# Side-chain changes in an antibody Fv against a cation:proton antiporter regulatory subunit

The surface covered by the binder combined helices and adjoining loops of a cation:proton antiporter regulatory subunit from Bacillaceae, and mixed charged, polar and hydrophobic side chains. All structures and binding outcomes described here were computed, and none was measured experimentally.

Target sequence: MAFSDLIIEGCKVEKGAKSIGRTLGELAVRQNYDVTVIAIIKHNQDKLLNPGADALIEENDTLVLSGERNHLKKLSHQFL

Starting Fv: VH: EVQLVESGGGLVQPGGSLRLSCAASGFTFDDYVMSWVRQAPGKGLEWVSVITVTDKTHYADSVKGRFTISRHNSKNTLYLQMNSLRAEDTAVYYCARGFDSFDVWGQGTTVTVSS VL: DIVMTQSPSFLSASVGDRVTITCRASQGISSALAWYQQKPGKAPKLLIYAASRLESGVPSRFSGSGSGTEFTLTISSLQPEDFATYYCQQSKDYPRWTFGQGTKLEIK

Residues are numbered sequentially along each chain, without an antibody numbering scheme. Each mutant was built from and compared with the baseline, the best design up to that point.

## Light-chain Arg53Leu

Benchmarked against the baseline, light-chain Arg53Leu ranked about equally for predicted binding and was not kept. In CDR-L2, arginine had packed against target Ile20 and hydrogen-bonded to its backbone, whereas leucine lay against target Gly21. A new salt bridge from heavy-chain Asp103 to target Lys18 may have helped offset the loss.

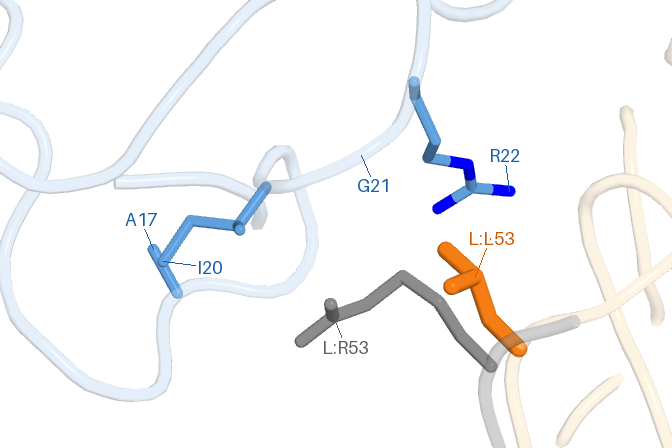
Light-chain Arg53Leu near target Ile20 and Gly21, with the old side chain gray, the new one orange and target residues blue. These views use one predicted model apiece and draw its polar contacts as dashes; some don't hold up in repeat predictions, and the text doesn't count them.

## Heavy-chain Val33Thr + Thr54Ala

When heavy-chain Val33Thr + Thr54Ala was modelled, the complex was greatly destabilized. Val33 in CDR-H1 had packed against target Asn32, while Thr54 in CDR-H2 had touched target Tyr33 and His71 and hydrogen-bonded to Asp34. Alanine lacks the hydroxyl for that bond, but the mutant could not be placed reliably, leaving the cause uncertain.

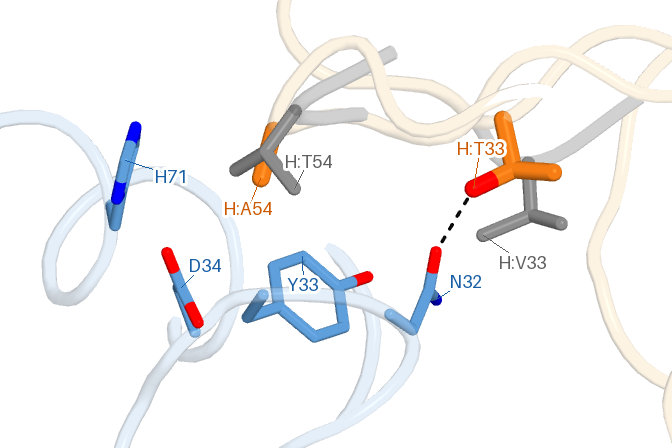
Heavy-chain Val33Thr + Thr54Ala with target Asn32, Tyr33, Asp34 and His71.

## Heavy-chain Tyr32Glu + light-chain Tyr49His

Predicted affinity diminished with heavy-chain Tyr32Glu + light-chain Tyr49His. In CDR-H1, glutamate traded packing against target Gln78 for a hydrogen bond to it and a salt bridge to Lys18. The framework histidine kept tyrosine's contact with target Arg22 but not Lys18. Lost aromatic packing, and heavy-chain Arg97 now lying near the like-charged target Lys18, may have outweighed the new bonds.

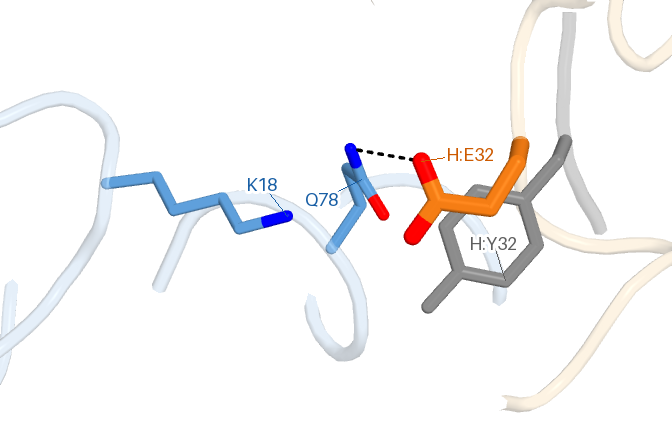
Heavy-chain Tyr32Glu with target Lys18 and Gln78.

## Light-chain Ala32Gly + Glu55Asp

With light-chain Ala32Gly + Glu55Asp, predicted affinity was neither gained nor lost appreciably, and the baseline stood. Ala32 in CDR-L1 had met target Glu26 through packing and a backbone hydrogen bond; glycine only grazed it. In CDR-L2, the shorter aspartate preserved the salt bridge to target Lys18.

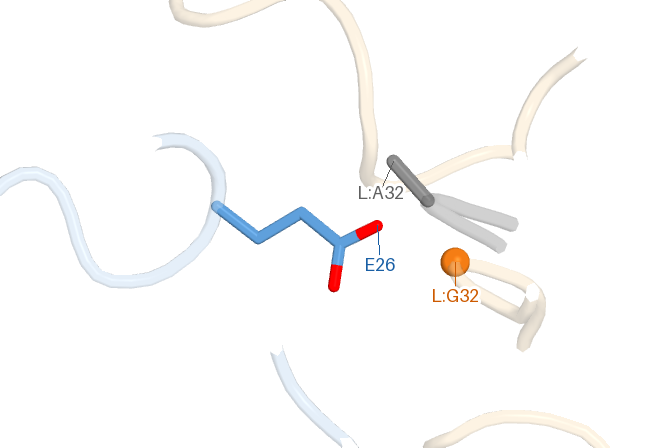
Light-chain Ala32Gly beside target Glu26.

## Heavy-chain Asp31Tyr + light-chain Lys92Arg

Heavy-chain Asp31Tyr + light-chain Lys92Arg performed better against the target in prediction and became the baseline. In CDR-H1, aspartate had packed only against target Lys74; tyrosine also reached His77 and made a backbone hydrogen bond to Tyr33. Neighbouring heavy-chain Asp30 gained a salt bridge to target Lys74. In CDR-L3, arginine scarcely reached target Asp54, lysine's former salt-bridge partner. The broader heavy-chain contact was a plausible cause, although neither change was tested alone.

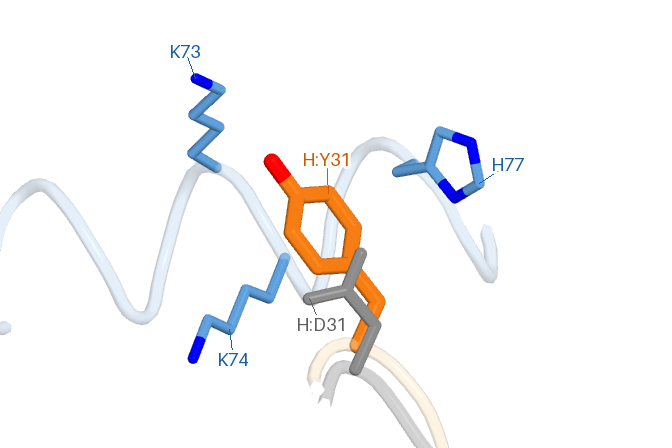
Heavy-chain Asp31Tyr with target Lys74 and His77.

## Heavy-chain Tyr31Asp + light-chain Ala32Ser

Relative to the new baseline, heavy-chain Tyr31Asp + light-chain Ala32Ser ranked lower for predicted binding. Aspartate hydrogen-bonded to target His77, but the ring's packing there, the backbone bond to Tyr33 and the neighbouring salt bridge to Lys74 disappeared. Serine still packed against and hydrogen-bonded to target Glu26. Since light-chain Arg92 remained, the result suggested that tyrosine mattered, though serine's share was unknown.

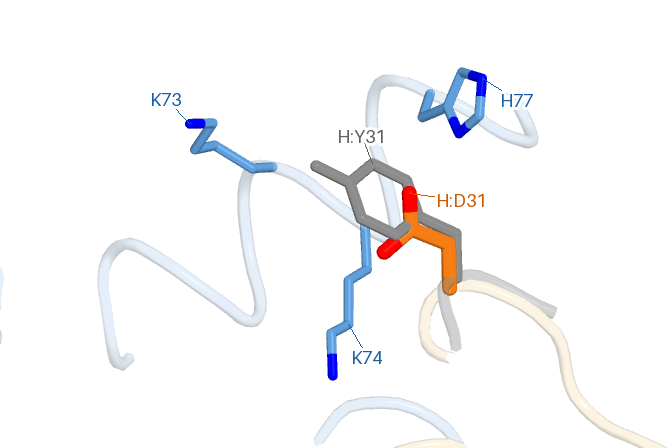
Heavy-chain Tyr31Asp with target Lys74 and His77.

## Heavy-chain Phe99Leu

Modelling heavy-chain Phe99Leu strongly destabilized the complex. This CDR-H3 phenylalanine had packed against target Arg22, Glu26, Leu27 and Phe79. Leucine kept the hydrophobic Leu27 and Phe79 and added Asn32, while heavy-chain Tyr31 lost its backbone bond to target Tyr33. The position appeared sensitive to side-chain shape, although the contacts alone did not explain so large a decline.

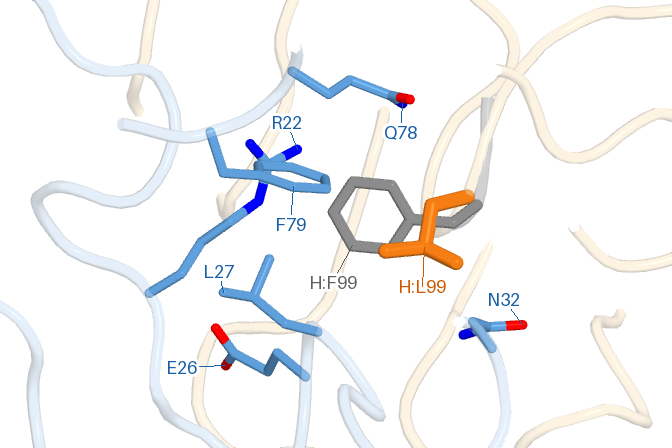
Heavy-chain Phe99Leu among target Arg22, Glu26, Leu27, Asn32 and Phe79.

## Light-chain Ser31Asn

Predicted affinity improved with light-chain Ser31Asn, which was carried forward. In CDR-L1, serine had hydrogen-bonded to target Glu26; asparagine bonded instead to the backbone of Gly21, and light-chain Ala32 lost its backbone bond to target Glu26. The longer amide probably reached a better partner, since glycine leaves a loop's backbone accessible.

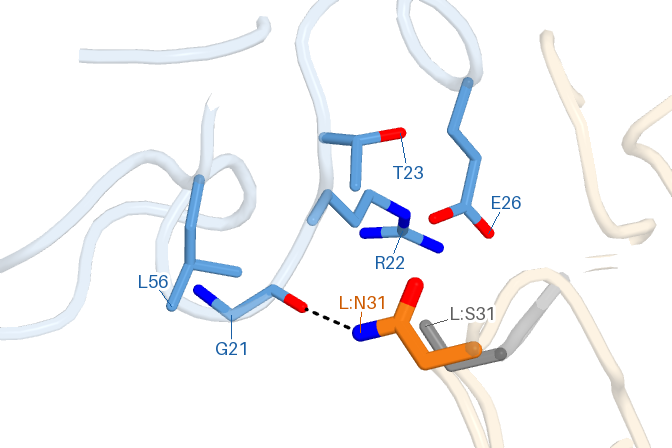
Light-chain Ser31Asn with target Gly21 and Glu26.

## Heavy-chain Tyr32Phe + light-chain Ala32Arg

As a result of heavy-chain Tyr32Phe + light-chain Ala32Arg, much predicted affinity was lost. Phenylalanine still packed against target Gln78, and arginine packed against Glu26 without forming a salt bridge. Heavy-chain Phe99 and Ser101 lost their contacts with target Arg22. The bulky arginine may have displaced the interface, though the missing tyrosine hydroxyl could also have contributed.

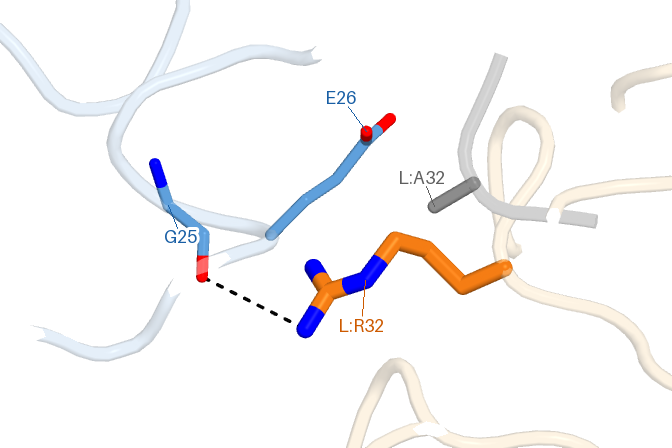
Light-chain Ala32Arg with target Gly25 and Glu26.

## Heavy-chain Tyr31Leu + light-chain Tyr49Phe

Heavy-chain Tyr31Leu + light-chain Tyr49Phe was predicted to perform far worse than the baseline. Leucine retained packing against target Lys74 and His77, as phenylalanine did against Arg22. However, the backbone bond to target Tyr33 and the salt bridge from heavy-chain Asp30 to target Lys74 were lost. Hydrophobic contact alone seemed an inadequate substitute for at least one of these tyrosines.

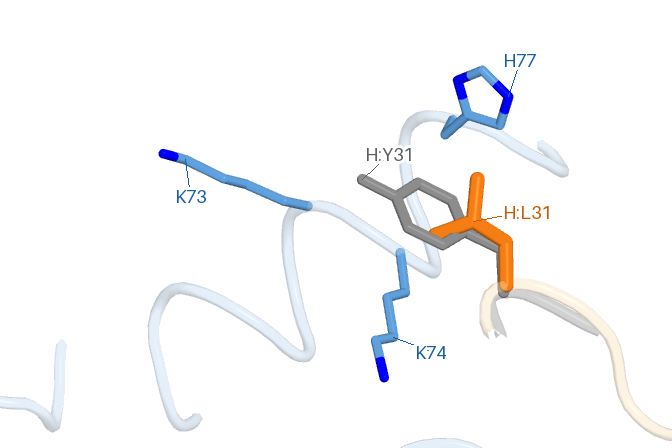
Heavy-chain Tyr31Leu with target Lys74 and His77.

## Heavy-chain Phe29Asp + Phe99Ile

Benchmarked against the baseline, heavy-chain Phe29Asp + Phe99Ile ranked far lower for predicted binding. Isoleucine kept target Leu27 and Phe79 and exchanged Arg22 for Asn32 and Tyr33. Neither residue at position 29 touched the target consistently, but phenylalanine there usually supports CDR-H1 from within, so a charge may have disturbed the loop.

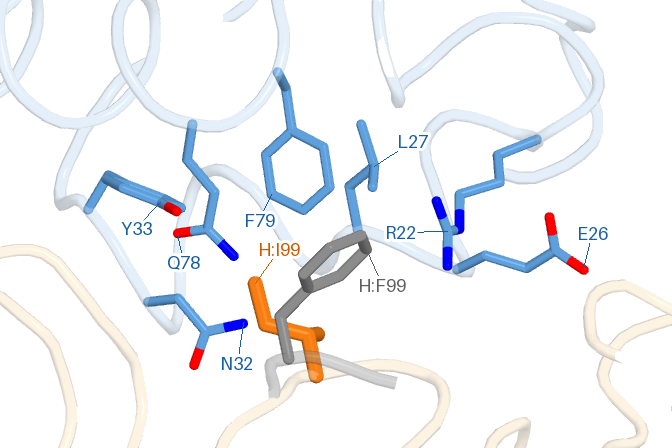
Heavy-chain Phe99Ile among target Arg22, Leu27, Asn32, Tyr33 and Phe79.

## Heavy-chain Val53Ser + light-chain Ser30Asp

When heavy-chain Val53Ser + light-chain Ser30Asp was modelled, the complex was markedly destabilized. Val53 in CDR-H2 had made a backbone-to-backbone hydrogen bond with target Asn32 and packed against Tyr33 and Lys74. Serine still contacted these residues but offered less nonpolar surface. In CDR-L1, aspartate lost serine's marginal contact with target Thr23 and Asp54. Poorer packing or repulsion from target Asp54 could have been responsible.

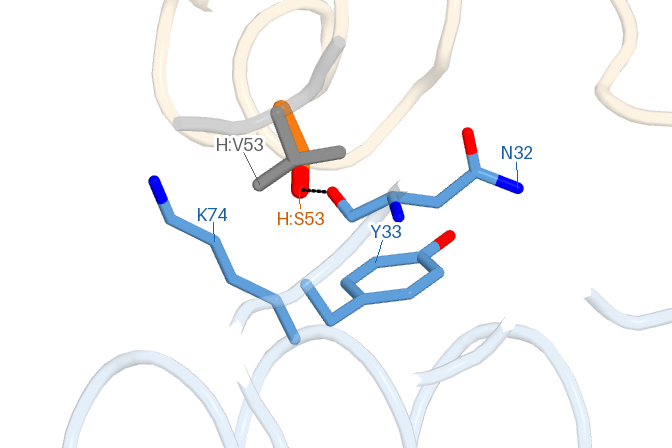
Heavy-chain Val53Ser with target Asn32, Tyr33 and Lys74.

## Light-chain Ala32Leu + Ser91Phe

Predicted affinity fell sharply with light-chain Ala32Leu + Ser91Phe. Leucine still packed against target Glu26, which Ser91 in CDR-L3 had brushed, but phenylalanine found no stable contact. Farther away, heavy-chain Tyr31 and Val53 lost their backbone bonds to target Tyr33 and Asn32, suggesting that the added bulk shifted the whole binder.

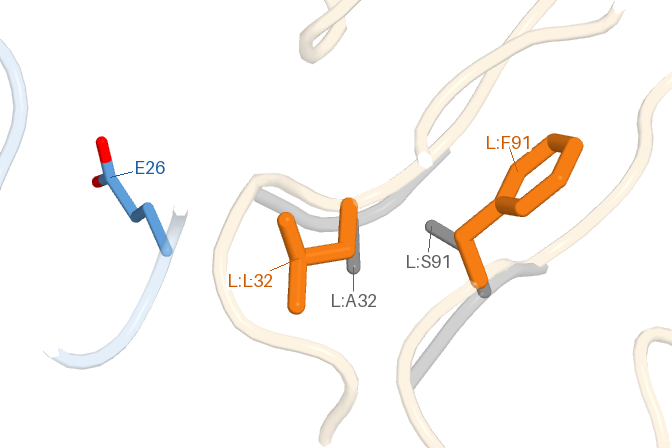
Light-chain Ala32Leu + Ser91Phe near target Glu26, with the old binder superimposed on the new pose.

## Heavy-chain Phe99Met + light-chain Arg53Asp

Heavy-chain Phe99Met + light-chain Arg53Asp led to a large loss of predicted affinity. Methionine kept target Leu27 and Phe79 and exchanged Arg22 for Asn32 and Tyr33. Aspartate lost arginine's backbone bond to target Ile20 and hardly reached Ile20 or Gly21. Because leucine had been tolerated at this light-chain position, the lost bond alone was an unlikely explanation; the new charge or the methionine may have mattered more.

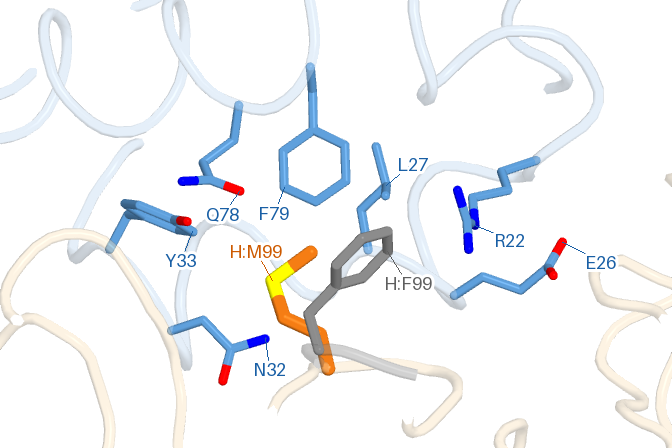
Heavy-chain Phe99Met among target Arg22, Leu27, Asn32, Tyr33 and Phe79.

## Heavy-chain Phe99Val + light-chain Tyr94Trp

Heavy-chain Phe99Val + light-chain Tyr94Trp outperformed the baseline in prediction and was adopted. Valine kept target Leu27 and Phe79 and exchanged Arg22 for Tyr33. In CDR-L3, tryptophan preserved tyrosine's packing against target Ala28, Gln31 and Asn32 and its hydrogen bond to Asn32. Heavy-chain Asp30 gained a backbone bond to target Lys74, while heavy-chain Tyr31 lost its own to target Tyr33. Unlike leucine, isoleucine and methionine, valine did not crowd up to target Asn32, perhaps leaving room for the larger ring, but the two changes were not separated.

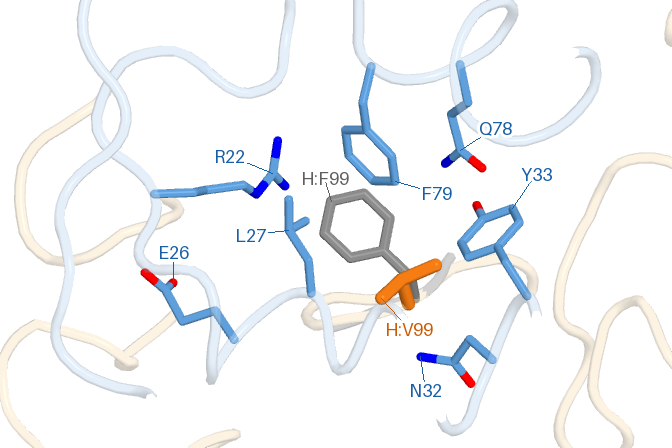
Heavy-chain Phe99Val among target Arg22, Leu27, Tyr33 and Phe79.

## The resulting design

The best design carried heavy-chain Asp31Tyr + Phe99Val and light-chain Ser31Asn + Lys92Arg + Tyr94Trp. Its predicted binding was far better than the starting design's, and its interface was modelled with confidence.

Final Fv: VH: EVQLVESGGGLVQPGGSLRLSCAASGFTFDYYVMSWVRQAPGKGLEWVSVITVTDKTHYADSVKGRFTISRHNSKNTLYLQMNSLRAEDTAVYYCARGVDSFDVWGQGTTVTVSS VL: DIVMTQSPSFLSASVGDRVTITCRASQGISNALAWYQQKPGKAPKLLIYAASRLESGVPSRFSGSGSGTEFTLTISSLQPEDFATYYCQQSRDWPRWTFGQGTKLEIK

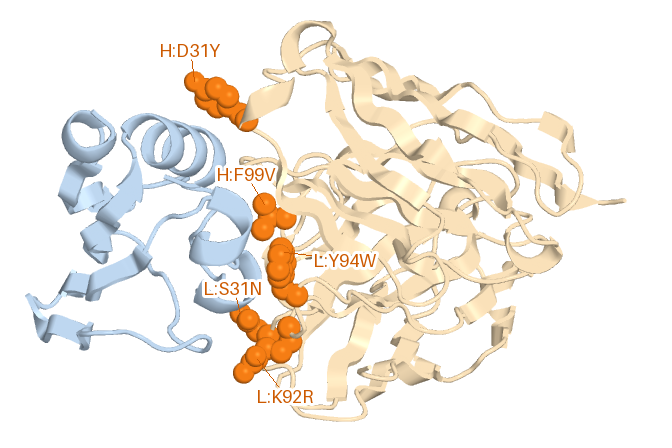
The final complex, with the target pale blue, the binder pale orange and side chains differing from the start as orange spheres.

## What the predictions favoured

Against target Leu27 and Phe79, the predictions favoured a hydrophobic residue at heavy-chain 99: phenylalanine, or valine paired with tryptophan at light-chain 94. Target Asn32 and its neighbours were held by that light-chain aromatic and by heavy-chain Val33, Thr52, Val53 and Thr54. Tyrosine at heavy-chain 31 suited target Lys74 and His77, and asparagine at light-chain 31 suited the Gly21 backbone.

Complementary charges completed the final interface, though most were not tested individually. Heavy-chain Asp30, Lys56 and Asp100 paired with target Lys74, Asp34 and Arg22, respectively, and light-chain Glu55 and Arg92 with target Lys18 and Asp54.

Leucine at heavy-chain 99 was clearly disfavoured. Evidence from paired changes also argued against bulk at light-chain 32 and 91 near target Glu26, a charge at heavy-chain 29, trimming heavy-chain Val53 or Thr54, and replacing heavy-chain Tyr31 or Tyr32 or light-chain Tyr49.